# Side-chain choices in a minibinder for an archease domain protein

The starting design is an 83-residue helical minibinder that rests its first three helices against an Archease domain-containing protein from the Parcubacteria group.

Target sequence: MKKYEVLEHKADLKIRAFGKTKEELFQNMLLGMSESQKPEIKDNKKTERKIKIKSLNPLSLLVDFLSEILYFNQINKEIYSNVDFIRFTDTELEARLAGRKVERLGEDIKAVTYHNLDVHQKKDKTWEAIVLFDV

Starting design: SLLHLLEFSAENIDAFYQRAVDRVNSPEEKKFGLYQARRALKDLERLMAELEASDDPDAEEKWAIADERANQVLAIIGEIEAR

Co-folded model of the target and the binder:
Amino acid sequence: MKKYEVLEHKADLKIRAFGKTKEELFQNMLLGMSESQKPEIKDNKKTERKIKIKSLNPLSLLVDFLSEILYFNQINKEIYSNVDFIRFTDTELEARLAGRKVERLGEDIKAVTYHNLDVHQKKDKTWEAIVLFDV
Amino acid sequence: SLLHLLEFSAENIDAFYQRAVDRVNSPEEKKFGLYQARRALKDLERLMAELEASDDPDAEEKWAIADERANQVLAIIGEIEAR
Repeated sequence: MKKYEVLEHKADLKIRAFGKTKEELFQNMLLGMSESQKPEIKDNKKTERKIKIKSLNPLSLLVDFLSEILYFNQINKEIYSNVDFIRFTDTELEARLAGRKVERLGEDIKAVTYHNLDVHQKKDKTWEAIVLFDV
Repeated sequence: SLLHLLEFSAENIDAFYQRAVDRVNSPEEKKFGLYQARRALKDLERLMAELEASDDPDAEEKWAIADERANQVLAIIGEIEAR
């Protein structure tokens, strides 16, 4: 199964991600957001961050998840490619992020947006989401 | 569509963006928070314009909710700017 793909968009970054579960969907959208920032890794030292998020609904949960990680990307100069979910409900998650320090991010993502936000389960029970990122 | 923005209650917006205000301890955090809040305001204003042109029978009610959210976000922008 494809993890994510970058969709054509005139001005911003549009990512479609896939997952057999919602947790896998969130992981793959994180991967898409992280790789799209074109990180230049500083060294091989690993970092770990713990996050806890409560949101109004499942769409907000995805946006809040990505926005918190974007905050850490920019403030801590870290990039994450793996997430380990400790708790995951429709409106709440707790997770450990595994990452690396970056020397720089080659592309800036300025915000995670709600524009045309889509999260749905397909007939085959797999998950798909589309997120537009302000760049 | 930006209609998902109407799902936030006033309390949710306060909690989410007050956290952004509380986190402002550096120019980088201030810049990040302002961008997020200004983007949200711009999206709400765009939604309001779409609702003004809509033939949705609930458009006026949805517009009023969006306006309430926009005013709340605008106040939060002011708090971040003051930090």

All structures here, and all verdicts on whether binding rises, falls or holds, are computed rather than measured.

The binder's first helix and the following loop lie against target Leu59, Ser60, Tyr114, His115 and Leu117. Its second helix faces the target helix bearing Asp64, Glu68 and Tyr71. Its third runs from target Tyr71 across the strand residues Lys110, Ala111 and Asp134. Each round makes one substitution in the current lead, the best design so far.

## Round 1: R46D

Q: Binder Arg46, in helix 3, only grazes target His115. Would R46D likely compromise the binder's hold?

A: Unlikely; the hold is predicted to tighten. Asp46 packs against target His115 and hydrogen-bonds to it. Binder Asp43 gains hydrogen bonds to target His115 and the Tyr114 backbone, and binder Arg39 now packs against target Asp134. A short acidic side chain probably suits the histidine and lets the helix settle. R46D is carried forward.

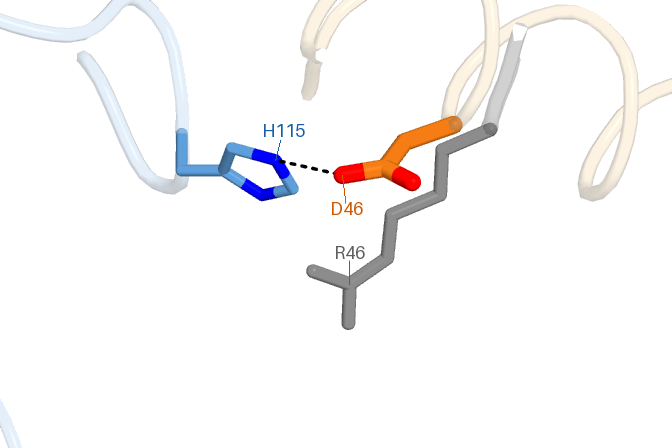
R46D beside target His115, with the old side chain gray, the new one orange and the target blue. Here and below, any dashes link polar atoms that lie close in one sampled model; the description keeps to bonds found in a majority of the models.

## Round 2: F32H

Q: Binder Phe32, in helix 3, lies against target Leu70, Tyr71 and Gln74. Does predicted binding survive F32H intact?

A: No, it weakens in the model. His32 still meets target Leu70 and Tyr71, but trades packing against Gln74 for a hydrogen bond. That bond may not repay the cost of putting a polar ring on a largely nonpolar patch. Phe32 stays.

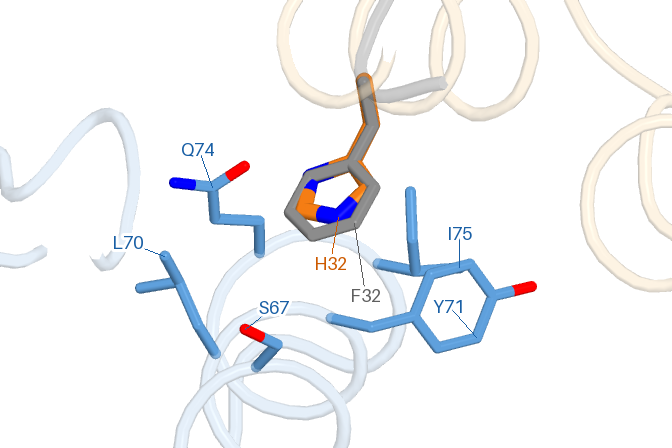
F32H among target Ser67, Leu70, Tyr71, Gln74 and Ile75.

## Round 3: R23F

Q: Binder Arg23, in helix 2, forms a salt bridge with target Glu68 and leans on Tyr71. Is R23F likely to make the binder stickier?

A: No, it is predicted to be far less sticky, so Arg23 stays. The variant cannot be placed reliably on the target, leaving its contacts unknown. Phenylalanine has no charge to offer target Glu68, which is a plausible cause.

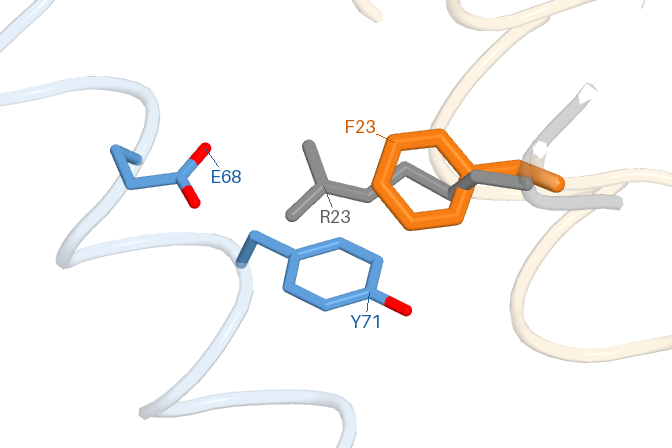
R23F overlaid on the current lead's pose, with target Glu68 and Tyr71.

## Round 4: Y35W

Q: Binder Tyr35, in helix 3, rests on target Lys110, Ala111 and Asp134, hydrogen-bonding to the last. I'm tempted to drop Y35W from the panel. Would that mean missing a better binder?

A: Yes, keep it; it is predicted to bind better. Trp35 stays on target Lys110 and exchanges Ala111 and Asp134 for Gln74 and Asp108. Elsewhere, binder Asn12 leaves target Leu56, and binder Asp43 loses its hydrogen bond to target His115. The larger ring may outweigh these losses by spanning the target's helix and strand. Y35W joins R46D in the current lead.

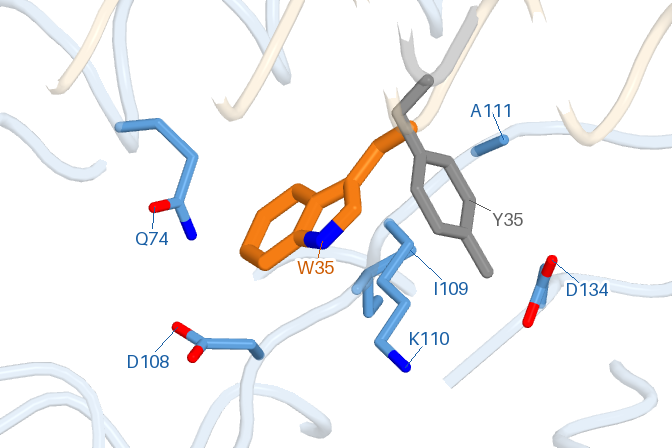
Y35W with target Gln74, Asp108, Lys110, Ala111 and Asp134.

## Round 5: R23Q

Q: Binder Arg23 still pairs with target Glu68 and lies along Tyr71. Say whether R23Q hurts or helps predicted binding.

A: It hurts predicted binding badly, and no dependable bound arrangement emerges. Glutamine can form hydrogen bonds but is shorter and neutral, which suggests that polarity cannot stand in for arginine's charge and reach. The current lead is unchanged.

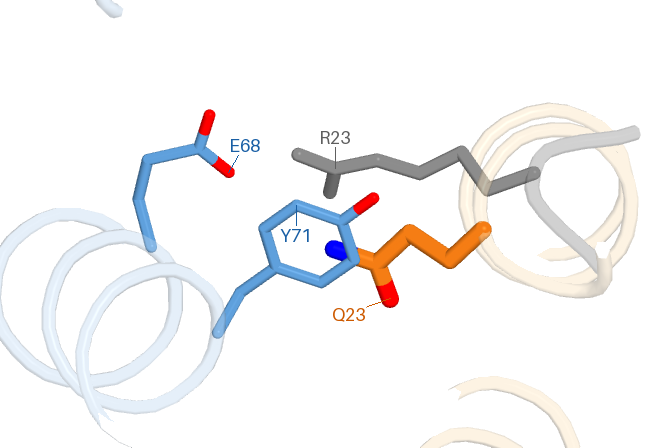
R23Q overlaid on the current lead's pose, with target Glu68 and Tyr71.

## Round 6: W35F

Q: Binder Trp35 covers target Gln74, Asp108 and Lys110. Would W35F likely compromise the hold on the target?

A: Yes, the computed hold is much weaker. Phe35 sits on target Lys110, Ala111 and Asp134, as tyrosine did, while binder His4 gains packing against target Leu117. Phenylalanine seems to offer neither tryptophan's reach nor tyrosine's hydrogen bond. Trp35 stays.

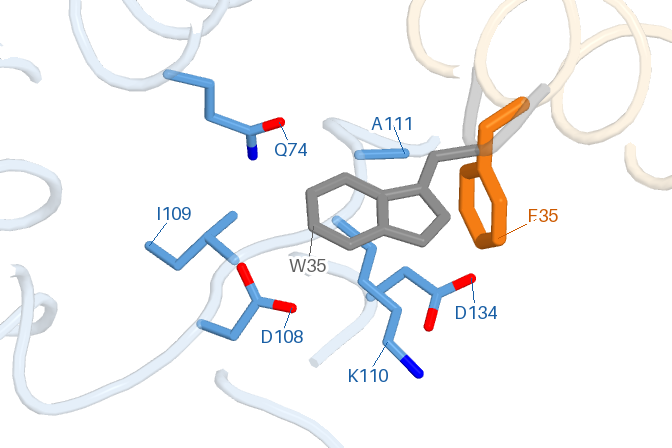
W35F with target Gln74, Asp108, Lys110, Ala111 and Asp134.

## Round 7: E28G

Q: Binder Glu28, early in helix 3, only brushes target Ile75. Does modelled binding come through E28G intact?

A: No, it is predicted to weaken. Gly28 brushes the same residue, so the contacts do not explain the result. Glycine may destabilize the helix by making its backbone more flexible. Glu28 is retained.

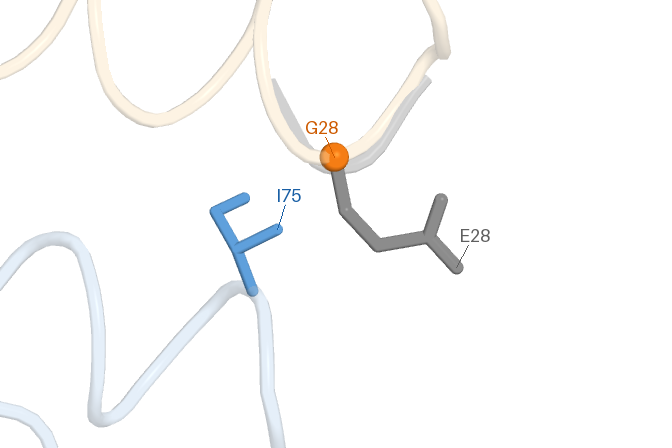
E28G beside target Ile75.

## Round 8: R19K

Q: Binder Arg19, in helix 2, forms a salt bridge with target Glu68 in the current lead. Is R19K likely to make the binder stickier?

A: No, it is expected to be much less sticky. Lys19 keeps the salt bridge, so the contacts leave the drop unexplained. Arginine's broad, flat charged group may offer a hydrogen-bonding geometry that lysine cannot match. Arg19 stays.

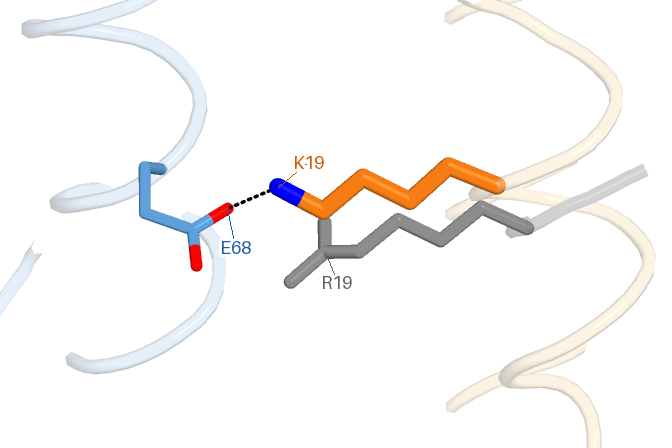
R19K beside target Glu68.

## Round 9: R23W

Q: R23W replaces the binder arginine that engages target Glu68 and Tyr71. If I left it off the panel, would I miss a better binder?

A: No, drop it; predicted binding declines steeply, and the variant has no trustworthy placement. A large ring could in principle pack against target Tyr71, but like phenylalanine and glutamine it cannot form a salt bridge with Glu68. That shared loss is the likely cause, and Arg23 remains.

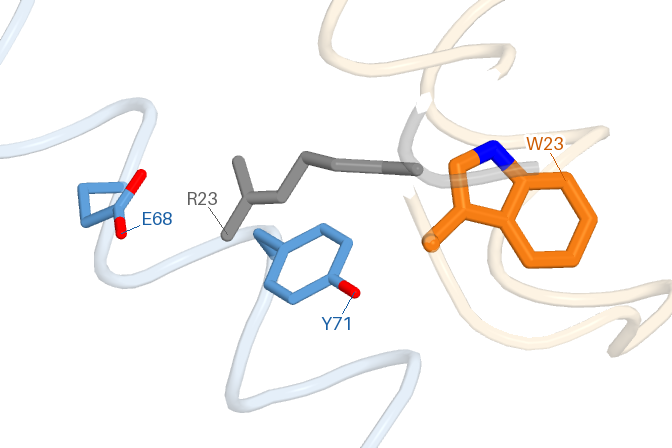
R23W overlaid on the current lead's pose, with target Glu68 and Tyr71.

## Round 10: E7L

Q: Binder Glu7, in helix 1, hydrogen-bonds to Asn57 in a target loop. Does E7L hurt or help?

A: It hurts computed binding. Leu7 has no polar side-chain group and only skims target Asn57. Binder Asn12 regains its contact with target Leu56, but this apparently does not make up for the hydrogen bond. Glu7 stays.

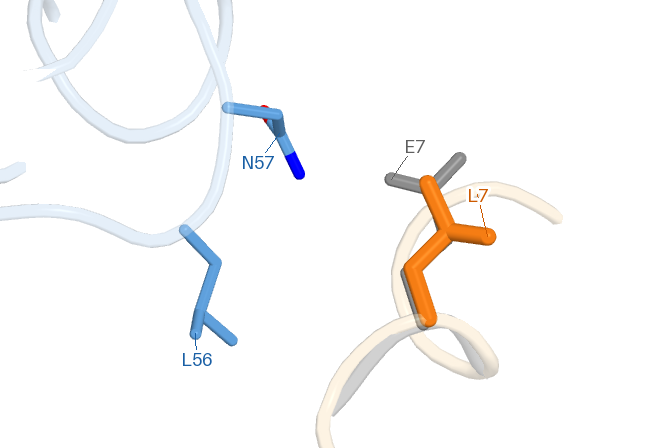
E7L with target Leu56 and Asn57.

## Round 11: F32Y

Q: Binder Phe32 nestles against target Leu70, Tyr71 and Gln74. Would adding a hydroxyl through F32Y likely compromise the hold?

A: Yes, the predicted hold suffers severely. Tyr32 keeps target Tyr71 and Gln74 and hydrogen-bonds to the latter, but loses Leu70. Binder Trp35 comes away from target Gln74, while binder Gln36 gains a hydrogen bond to the target Ser67 backbone. Accommodating the hydroxyl probably disturbs the packing of both binder rings. Phe32 is kept.

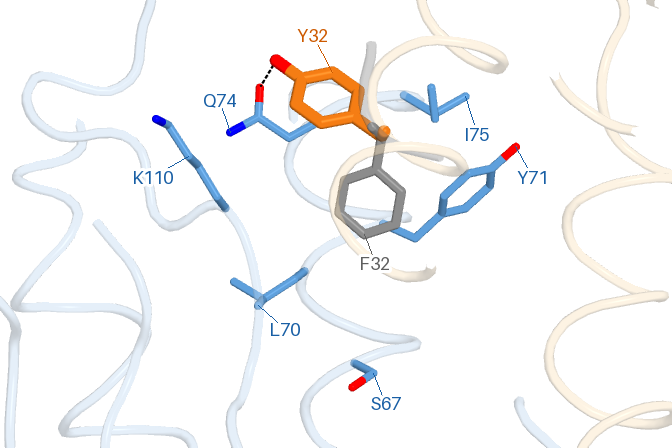
F32Y among target Ser67, Leu70, Tyr71, Gln74, Ile75 and Lys110.

## Round 12: F32E

Q: F32E puts an acid where the binder's phenyl ring meets target Leu70, Tyr71 and Gln74. Is binding expected to survive intact?

A: No, it weakens sharply in the prediction, and no reliable complex is found. Burying a charge against this patch is probably costly, in keeping with the results for histidine and tyrosine. The current lead stands.

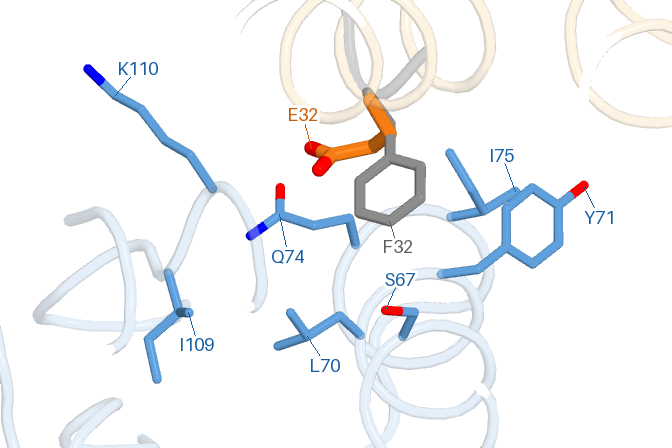
F32E overlaid on the current lead's pose, near target Leu70, Tyr71, Gln74 and Ile75.

## Round 13: R39Q

Q: Binder Arg39, in helix 3, lies across target Ala111, Thr113 and Asp134 and forms a salt bridge with that aspartate. Is R39Q likely to make the binder stickier?

A: No, the prediction is a far less sticky binder, whose position is too uncertain to assign contacts. The shorter, neutral glutamine presumably gives up an electrostatic anchor on the target's strands. Arg39 stays.

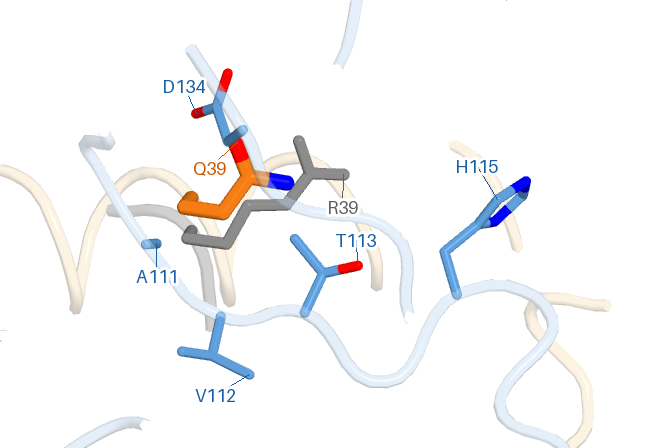
R39Q with target Ala111, Val112, Thr113, His115 and Asp134.

## Round 14: Q36M

Q: Binder Gln36, in helix 3, makes only glancing contact with target Ser67, Lys110 and Ala111 in the current lead. I'm tempted to skip Q36M. Would I miss a better binder?

A: No, skip it; computed binding falls a long way. Met36 finds no consistent partner. Binder Phe8 also loses target Leu56 and Ser60, and binder Arg19 loses its salt bridge to target Glu68. Glutamine, which hydrogen-bonds to the target Lys110 backbone in the starting design, may help seat the whole binder. It is retained.

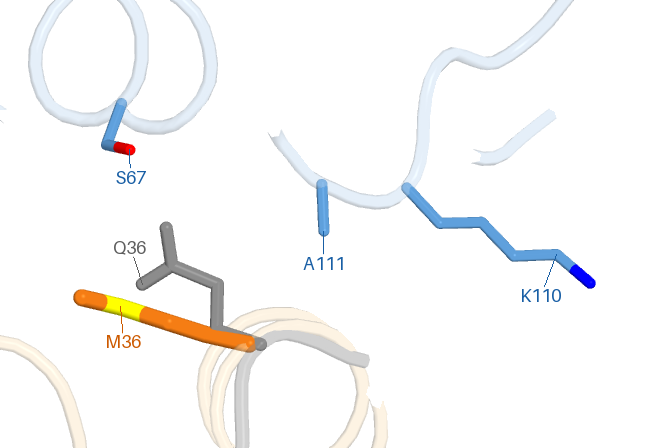
Q36M with target Ser67, Lys110 and Ala111.

## Round 15: F16K

Q: Binder Phe16, in helix 2, scarcely reaches target Asp64 in the current lead. Say whether F16K hurts or helps predicted binding.

A: It helps predicted binding greatly. Lys16 forms a salt bridge with target Asp64. The gain likely comes from replacing a nonpolar ring beside an acid with a complementary charge, extending the positive stripe of binder Arg19 and Arg23. F16K joins R46D and Y35W in the current lead.

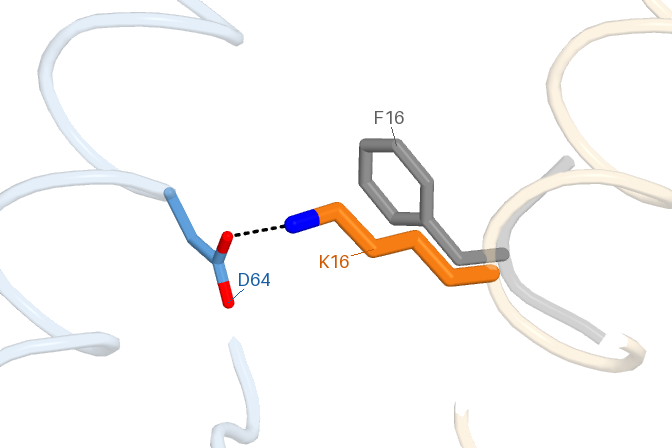
F16K beside target Asp64.

## Round 16: F32I

Q: Binder Phe32 still rests on target Leu70, Tyr71 and Gln74. Would F32I likely compromise the hold?

A: Unlikely; the modelled hold stays about the same. Ile32 keeps target Tyr71 and Gln74 and exchanges Leu70 for Ile75. Binder Arg23 gains a hydrogen bond to target Tyr71, and binder Gln36 moves its hydrogen bond from the backbone of target Lys110 to that of Ser67. Nonpolar character thus seems to matter more here than an aromatic ring. With no clear gain, Phe32 stays.

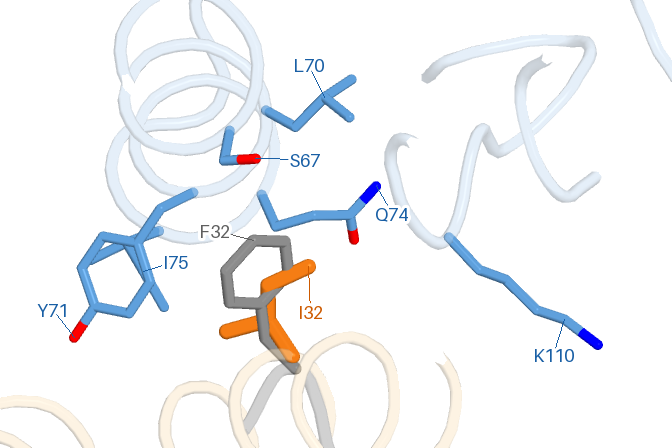
F32I among target Ser67, Leu70, Tyr71, Gln74, Ile75 and Lys110.

## Round 17: F8M

Q: Binder Phe8, in the loop after helix 1, touches target Leu56, Ser60 and Tyr114. Does predicted binding survive F8M intact?

A: Yes, it is computed to be about the same. Met8 keeps only target Leu56, but binder His4 picks up target Tyr114 and binder Gln36 picks up target Ala111. These adjustments may offset the lost packing. The current lead keeps Phe8.

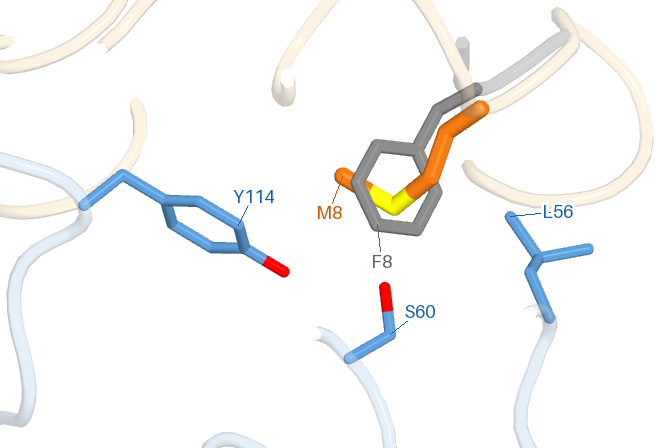
F8M with target Leu56, Ser60 and Tyr114.

## The design with F16K, Y35W and R46D

The best design overall is the lead from round 15, which is predicted to bind far better than the start and has a confidently modelled interface.

Final design: SLLHLLEFSAENIDAKYQRAVDRVNSPEEKKFGLWQARRALKDLEDLMAELEASDDPDAEEKWAIADERANQVLAIIGEIEAR

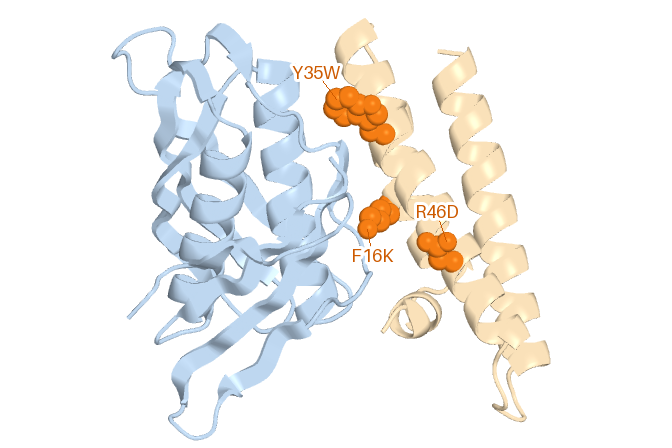
The whole final complex, with the target pale blue, the binder pale orange and the side chains of F16K, Y35W and R46D as orange spheres.

## What this target wants from a binder

The predictions favor positive charges facing the target's acids: binder Lys16 for target Asp64, binder Arg19 and Arg23 for target Glu68, and binder Arg39 for target Asp134. Charge alone may not suffice, since lysine is a poor replacement at binder position 19.

On the binder's third helix, they favor nonpolar phenylalanine or isoleucine at position 32 against target Tyr71, tryptophan at 35 reaching target Gln74 and Asp108, glutamine at 36 near the target backbone, and aspartate at 46 beside target His115. Near the binder's N-terminus, they favor glutamate at 7 for target Asn57, and accept either phenylalanine or methionine at 8.

The predictions argue against neutral replacements for binder Arg23 and Arg39, polar or charged groups at position 32, a smaller ring at 35, nonpolar replacements at 7 and 36, and glycine at 28.